Scientist: A phenylalanine on a target helix, with two leucines close by, marks the site where this 92-residue minibinder sits. The target is a phosphoribosyltransferase domain-containing protein from Acetoanaerobium, possibly just one domain of it.

Target sequence: MSCGAACDEDFCEACAEETKLKSPIDRTYACTVYDGVMETMIHGFKYSSKTYLANEFSDILKDKYKSLKLEMDYITTIPSTKKRIQKRGYNHTELLASQLSKKLHLPYIKPLIKIKETKPLASLNPLERFLEINGAFQIDEKTLNLDYKSILLIDDILTTGTTAVEVARALKETYPECKIYLLVLATAKK

Starting binder: MTRVNKIAKELIPASKRISKKLGLSKKQEEGLIDAMYFMVLFYQYNEAKGKDTLSEPVKRYKRRYLRKLAKANGVPEKDADESTEEVLNVFR

Folding the sequences together gives this model.
């Protein structure tokens, strides 16, 4: 998967050179492979209120950011709905992004809101995921102009990247000249 | 329902029909669905920019891809070509 679906460009045969598919996500980076240990830790952070893991995970993200010698203007994350925050008591990727913002001294911004409750995507194929997530995000009424700015988008796990792609697409509808760099803790391998 | 969402919705049952017709393994079917998903993203991006979403390079690529799958499974090339036309019709 390559064409802005947050896949590794080296491995996406469906995007043969002749079609030149353009992704709304300019680059994607992962800190590690999503294995049994990492899966357990992320699950605890995501579903079991182990929010103290935010410090360790943000350090992992910081170290990767520094090793890549990235120079970003802003940090953001994938917004959650109000219902999801109410059920869980927090937005785990927002904790990661805000901690990373402090450690890197980069502004944390929230340019989007999620306007649609979505089903869990884990059991859905990519077409089903597209149908579920397409149109789920909307620009907030904020006046910050993101054109020609580089935005570091933070997420915990990269699977198909469908949600991150839709976030990026929504941003670029309003700010077509922004650059979007996805940084995740772990990527799922087949 | 937006045009792109209608396309994605139609491709889901089309993927099952093509998988059965070409005798696809589970892994081959997953690859087909990934390829269809990339066609949806390609459509969405190019439609937003007013560009042609069914260029000849894209059509040629899909024809070659499905012929490769059909050959691997001992299925006639005609069935691959019919399957390609089914996919392209969804985007027309």
């Amino acid at each position: 998967m390559s064409c802005g679906a947050a896949c590794d460009e080296d491995f996406c045969e469906a995007c043969a050179e002749e079609t030149k598919l353009k992704s709304p996500i300019d680059r994607t980076y992962a800190c590690t492979v999503y294995d049994g240990v990492m899966e357990t830790m992320i699950h605890g952070f995501k579903y079991s209120s182990k929010t103290y893991l935010a410090n360790e995970f943000s350090d992992i993200l910081k170290d990767k950011y520094k090793s890549l010698k990235l120079e970003m203007d802003y940090i953001t994350t994938i917004p959650s709905t109000k219902k999801r925050i109410q059920k869980r008591g927090y937005n785990h990727t927002e904790l990661l992004a805000s901690q990373l913002s402090k450690k890197l001294h980069l502004p944390y911004i929230k340019p989007l809101i999620k306007i649609k409750e979505t089903k869990p995507l884990a059991s859905l194929n990519p077409l089903e995921r597209f149908l579920e997530i397409n149109g789920a995000f909307q620009i907030d009424e904020k006046t910050l102009n993101l054109d020609y700015k580089s935005i570091l988008l933070i997420d915990d796990i990269l699977t198909t990247g469908t949600t991150a792609v839709e976030v990026a697409r929504a941003l670029k509808e309003t700010y077509p000249e922004c650059k979007i760099y996805l940084l995740v803790l772990a990527t799922a391998k087949k | 329902m937006t045009r792109v969402n209608k396309i994605a919705k139609e491709l889901i049952p089309a993927s099952k029909r093509i998988s059965k017709k070409l005798g696809l393994s589970k892994k081959q079917e997953e690859g087909l669905i990934d390829a269809m998903y990339f066609m949806v993203l390609f459509y969405q991006y190019n439609e937003a920019k007013g560009k042609d979403t069914l260029s000849e390079p894209v059509k040629r690529y899909k024809r070659r891809y499905l012929r490769k799958l059909a050959k691997a499974n001992g299925v006639p090339e005609k069935d691959a070509d019919e399957s390609t036309e089914e996919v392209l019709n969804v985007f027309r």

How do they meet?

Colleague: Binder helices 1 and 2 surround the target's Phe130, Leu127 and Leu131, and helix 2 continues toward the target loop around Leu21 and Lys22. Every structure and effect on binding here is a computed prediction, with nothing measured.

Scientist: What does M36Q+F38Y+V40I do in binder helix 2?

Colleague: Predicted affinity falls. The original side chains touch the target's Leu127, Cys3 and Cys15, and Phe130, respectively, but this candidate cannot be placed reliably. A polar glutamine may suit Leu127 poorly, though no mutation is isolated.

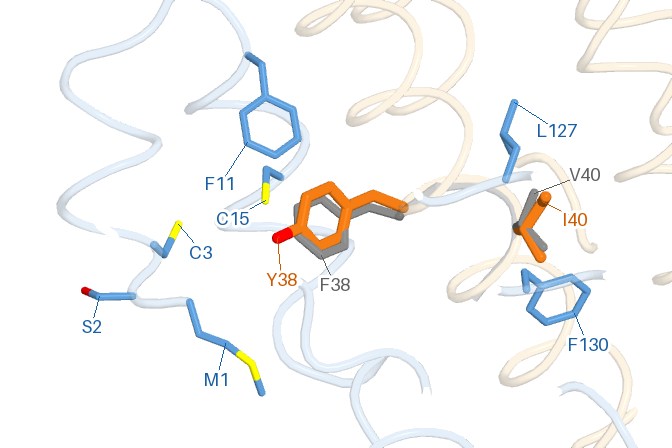
F38Y+V40I near target Cys3, Cys15 and Phe130, with old side chains gray, new ones orange and target residues blue. Dashes in these pictures mark polar contacts in a single prediction; a bond that most other predictions lack is treated as absent in the text.

Scientist: And L11F+Y61L, in helices 1 and 3?

Colleague: It ranks far lower than the start. Binder Leu11 originally rests against target Leu127, and binder Tyr61 against target Ala14. A ring might crowd the leucine pair, but the new arrangement is too uncertain to tell.

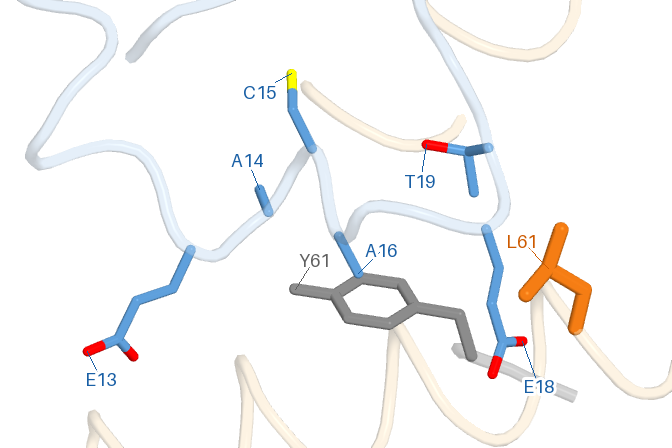
Y61L overlaid on the earlier pose, near target Ala14 and Glu18.

Scientist: How about L11N+Y37W+V40T?

Colleague: That is predicted to diminish binding sharply, leaving no dependable pose. Asparagine and threonine put polar groups where the binder covered target Leu127 and Phe130, while tryptophan enlarges the ring that met target Pro126 and Phe130. Either polarity or bulk could spoil the fit.

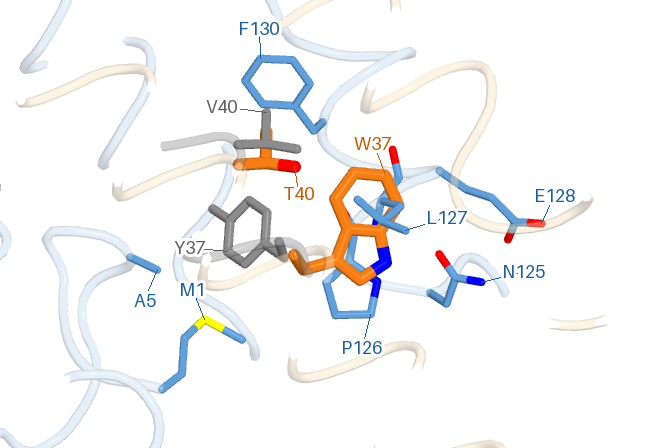
Y37W+V40T overlaid on the earlier pose, near target Pro126 and Phe130.

Scientist: What about Y45E alone, in helix 2?

Colleague: Predicted affinity rises, making this the best design so far. The tyrosine lay against target Lys22. With the binder shifted, glutamate touches target Leu21 and hydrogen-bonds to the Lys22 backbone, so the gain may come from a better hold on that loop.

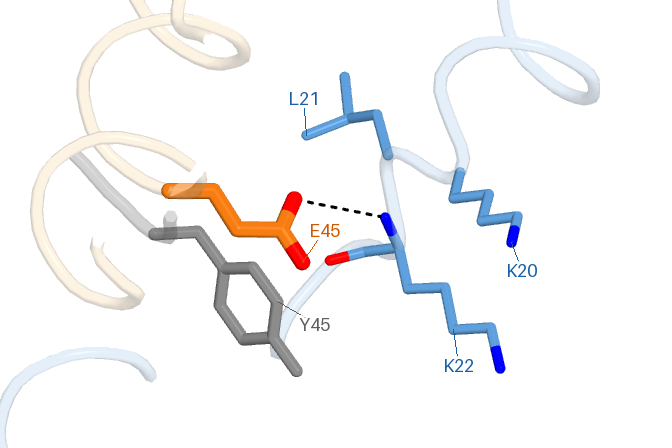
Y45E beside target Leu21 and Lys22.

Scientist: Building on that, L11I+F42Y+E45Q?

Colleague: It ranks far lower, and its placement is unresolved. It alters the new loop contact, binder Phe42's faint touch on target Leu21, and the partner of target Leu127. Each swap looks conservative, but isoleucine branches nearer the backbone than leucine and may fit differently.

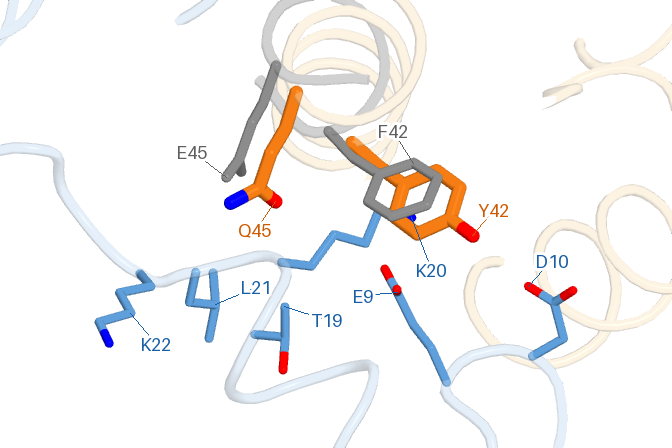
F42Y+E45Q near target Leu21 and Lys22.

Scientist: What happens with A8S+V40M+R60G?

Colleague: Predicted affinity falls steeply, with no clear docking. Binder Ala8 and Val40 both lay against target Phe130, where a hydroxyl or longer chain may fit badly. Binder Arg60 had no lasting target contact, but glycine could loosen helix 3.

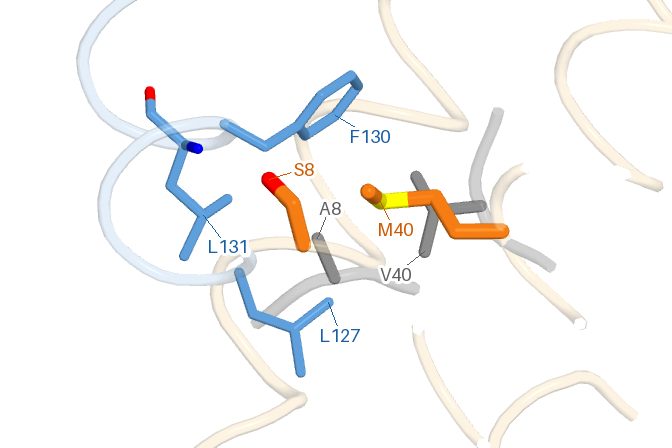
A8S+V40M overlaid on the earlier pose, beside target Phe130 and Leu131.

Scientist: And K9F+L11F+I12G, all in helix 1?

Colleague: This candidate ranks far lower and has no trustworthy pose. The replaced residues covered target Leu131, Leu127 and Glu128. Glycine removes a hydrophobic side chain and favors helices poorly, which two added rings may be unable to offset.

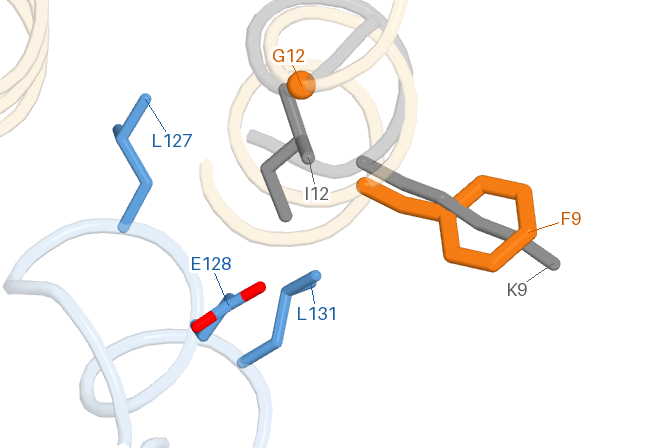
K9F+I12G overlaid on the earlier pose, near target Leu127, Glu128 and Leu131.

Scientist: How does L11Y+D34E fare?

Colleague: It is predicted to diminish binding. Tyrosine still reaches target Leu127, but the binder shifts, and glutamate in helix 2 loses the aspartate's glancing contact with target Pro126. These small differences don't clearly explain the result.

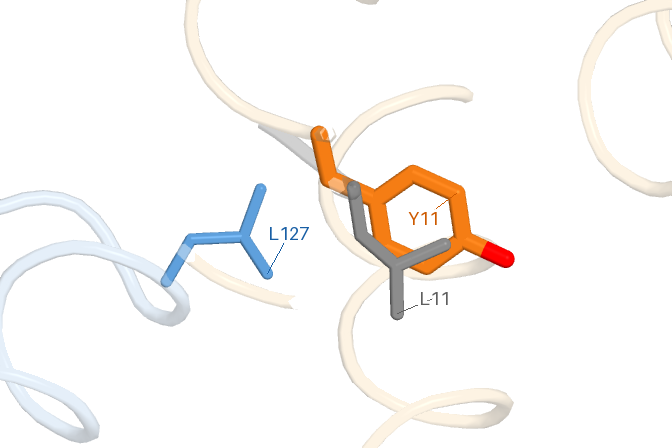
L11Y beside target Leu127.

Scientist: What does F42N do by itself?

Colleague: Predicted affinity is about unchanged, so it isn't kept. Both side chains only graze target Leu21, although binder Glu45 loses its contact with that leucine. The ring seems to contribute little in this setting.

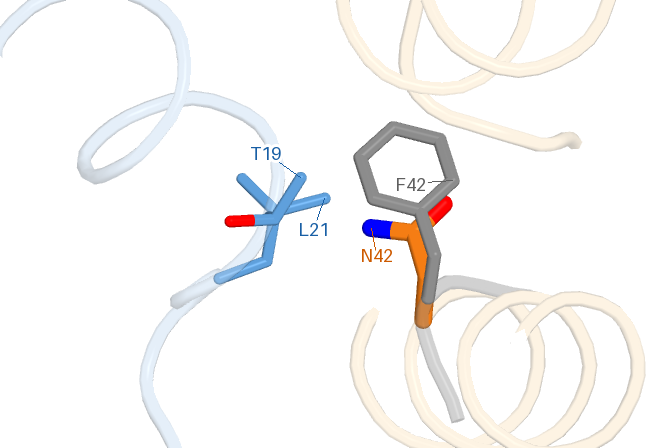
F42N near target Thr19 and Leu21.

Scientist: And I12R+G31S+M36E?

Colleague: Predicted affinity falls a long way, and the binder's position becomes uncertain. Binder Gly31 had no consistent target partner, but Ile12 and Met36 both met target Leu127. Burying charges against a leucine is a plausible cost.

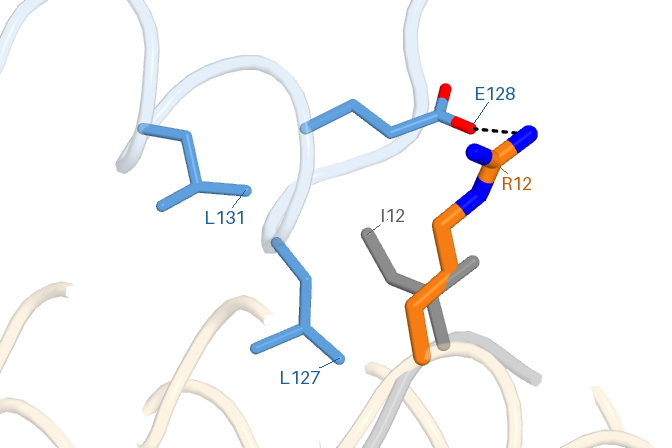
I12R near target Leu127, Glu128 and Leu131.

Scientist: What about G31H+I33F+K68H?

Colleague: It ranks far lower, without a reliable pose. Binder Ile33 fitted against target Asn125, Pro126 and Leu127, while Lys68 in binder helix 3 only brushed target Asp8 and Glu9. Phenylalanine may be too bulky for the isoleucine's place, though either histidine could contribute.

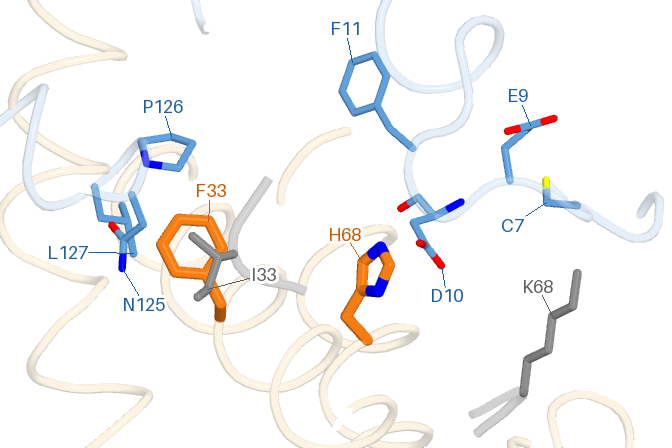
I33F+K68H overlaid on the earlier pose, near target Glu9, Pro126 and Leu127.

Scientist: And L11Y+Y61Q?

Colleague: That is predicted to diminish binding greatly. Binder Leu11 met target Leu127, and binder Tyr61 just reached target Cys12. The candidate's geometry is unresolved, so contacts cannot explain why it fares worse than the other L11Y combination.

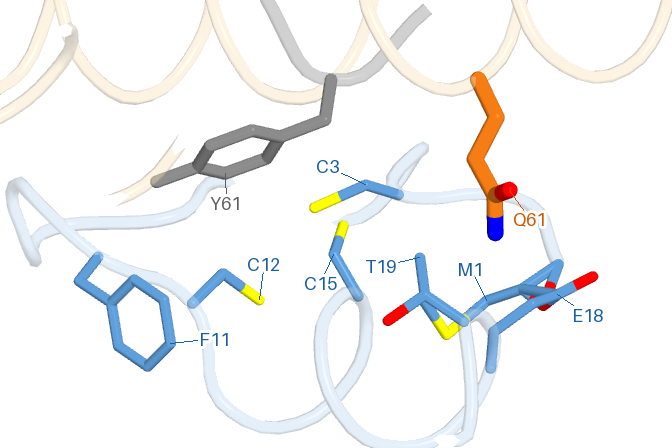
Y61Q overlaid on the earlier pose, near target Cys12 and Cys15.

Scientist: What comes of N5Q+I12L+L41V?

Colleague: It ranks higher, and all three mutations carry forward. Binder Gln5 keeps the hydrogen bond to target Asn134 but leaves Leu131, and binder Leu12 preserves contact with target Leu127 and Glu128. Binder position 41 trades target Phe130 for Val165.

As the pose shifts, binder Gln44 exchanges its bond to target Asn134 for contact with Arg169, and binder Glu45 moves from target Leu21 to Pro24. Keeping each side chain's chemistry while changing its shape may let the helices settle better.

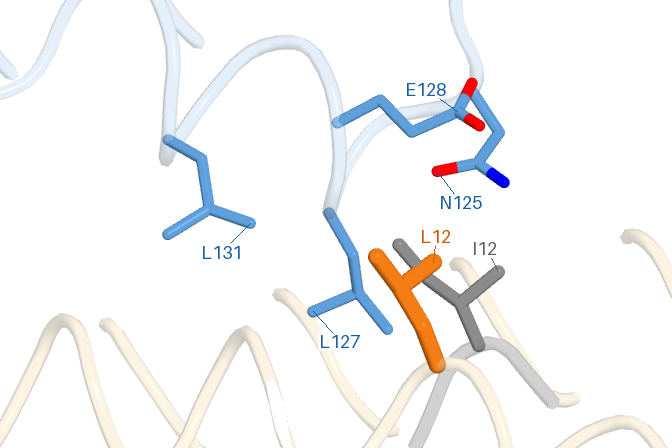
I12L beside target Leu127 and Glu128.

Scientist: From there, K9Q+E45F?

Colleague: The pair is predicted to boost binding and joins the best design so far. Glutamine touches target Leu131 as lysine did. Where glutamate met target Ser23 and Pro24, phenylalanine also reaches Lys22 and Lys172, and binder Gln44 regains its bond to target Asn134 in the shifted pose. A broad ring plausibly suits proline and the lysines' hydrocarbon stems, though the credit can't be divided.

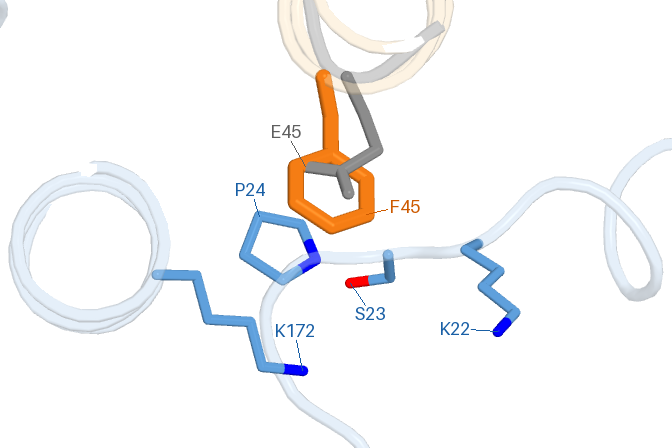
E45F among target Lys22, Ser23, Pro24 and Lys172.

Scientist: How about F45Y+N46L+Y61E?

Colleague: Predicted affinity falls sharply. The binder moves, and tyrosine meets target Leu21 instead of phenylalanine's partners. Leucine loses binder Asn46's contact with target Leu21 and its hydrogen bond to the Lys22 backbone. Binder position 61 keeps target Cys3 but leaves Ala14, and its glutamate sits near target Glu18, where like charges may repel.

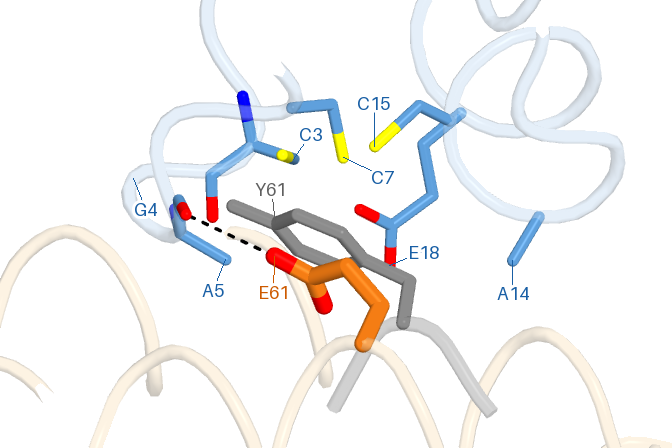
Y61E near target Cys3, Ala14 and Glu18.

Scientist: And M36L+F45S+Y61L?

Colleague: This one ranks far lower. Binder Leu36 still meets target Leu127, and binder position 61 moves from target Cys3 and Ala14 to Phe11. Serine only skims target Lys22, so losing the ring's coverage of the loop is a likely contributor.

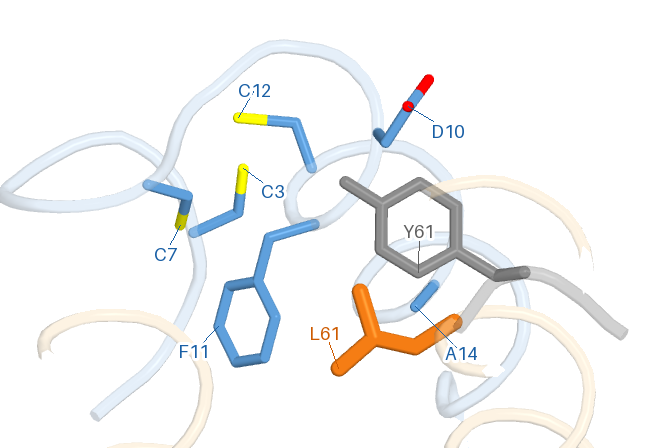
Y61L near target Cys3, Phe11 and Ala14.

Scientist: What does F42N+K51E+Y61E do?

Colleague: Predicted affinity rises, and all three are kept. Binder Phe42 touched target Leu21 and Ser23; asparagine retains Leu21 and hydrogen-bonds to the Lys22 backbone. Binder position 61 moves from target Cys3 and Ala14 to Thr19, while position 51, in a binder loop, has no stable contact before or after.

The shifted pose brings binder Tyr37 and Phe38 onto target Thr160, although binder Gln44 loses its bond to target Asn134 and binder Phe45 leaves target Lys172. F42N was neutral earlier and Y61E belonged to a losing candidate, so their value probably depends on their surroundings.

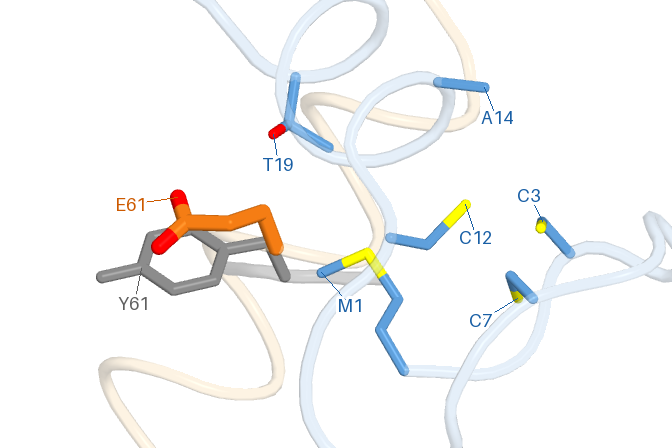
Y61E near target Cys3, Ala14 and Thr19.

Scientist: And F45L on that background?

Colleague: It is predicted to diminish binding severely. Leucine touches the same target residues, Lys22, Ser23 and Pro24. Elsewhere, binder Tyr37 and Phe38 lose target Thr160 and binder Val41 loses target Ser23, even as binder Gln44 regains its bond to target Asn134. The flat ring may seat helix 2 in a way that hydrophobicity alone cannot.

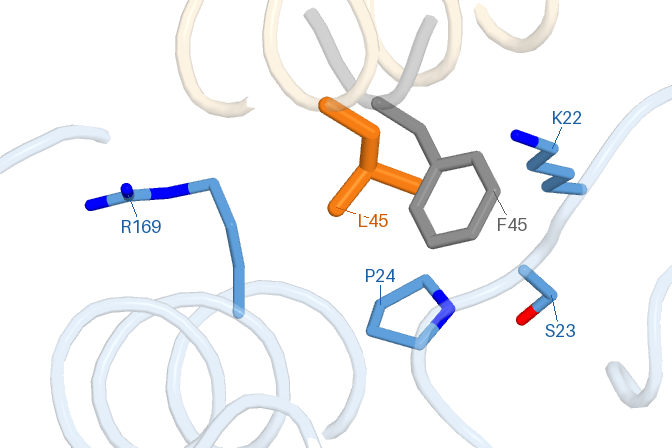
F45L beside target Lys22, Ser23 and Pro24.

Scientist: Which design is best overall?

Colleague: The one carrying N5Q+K9Q+I12L+L41V+F42N+Y45F+K51E+Y61E. It ranks far higher than the start, and its interface is confidently predicted.

Final binder: MTRVQKIAQELLPASKRISKKLGLSKKQEEGLIDAMYFMVVNYQFNEAKGEDTLSEPVKREKRRYLRKLAKANGVPEKDADESTEEVLNVFR

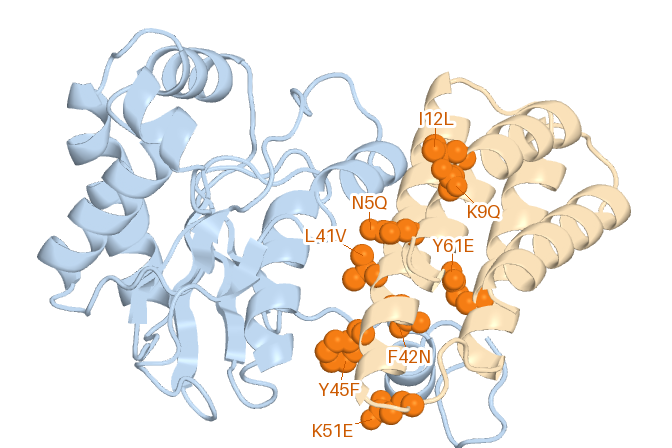
The final complex, with the target pale blue, the binder pale orange and side chains that differ from the start as orange spheres.

Scientist: So what does this target want from a binder?

Colleague: The predictions favor a closely fitted hydrophobic face around target Leu127 and Phe130, built from binder Val4, Ala8, Leu11, Leu12, Ile33, Met36, Tyr37 and Val40. Candidates putting charge, polar groups, glycine or larger rings there all rank lower, although those mutations always come in combinations. At the edge, the favored design has binder Gln5 hydrogen-bonding to target Asn134, Gln44 lying against target Phe130 and Arg169, and a compact Val41 against target Val165.

They also favor a hold on the target loop from Leu21 to Pro24, with an amide at binder position 42 for the backbone and phenylalanine at 45 for the surface. Glutamate at binder position 61 appears acceptable beside target Thr19, but is probably best kept away from target Glu18. The clearest single warning from the predictions is to avoid trading the ring of binder Phe45 for leucine, even though leucine reaches the same target residues.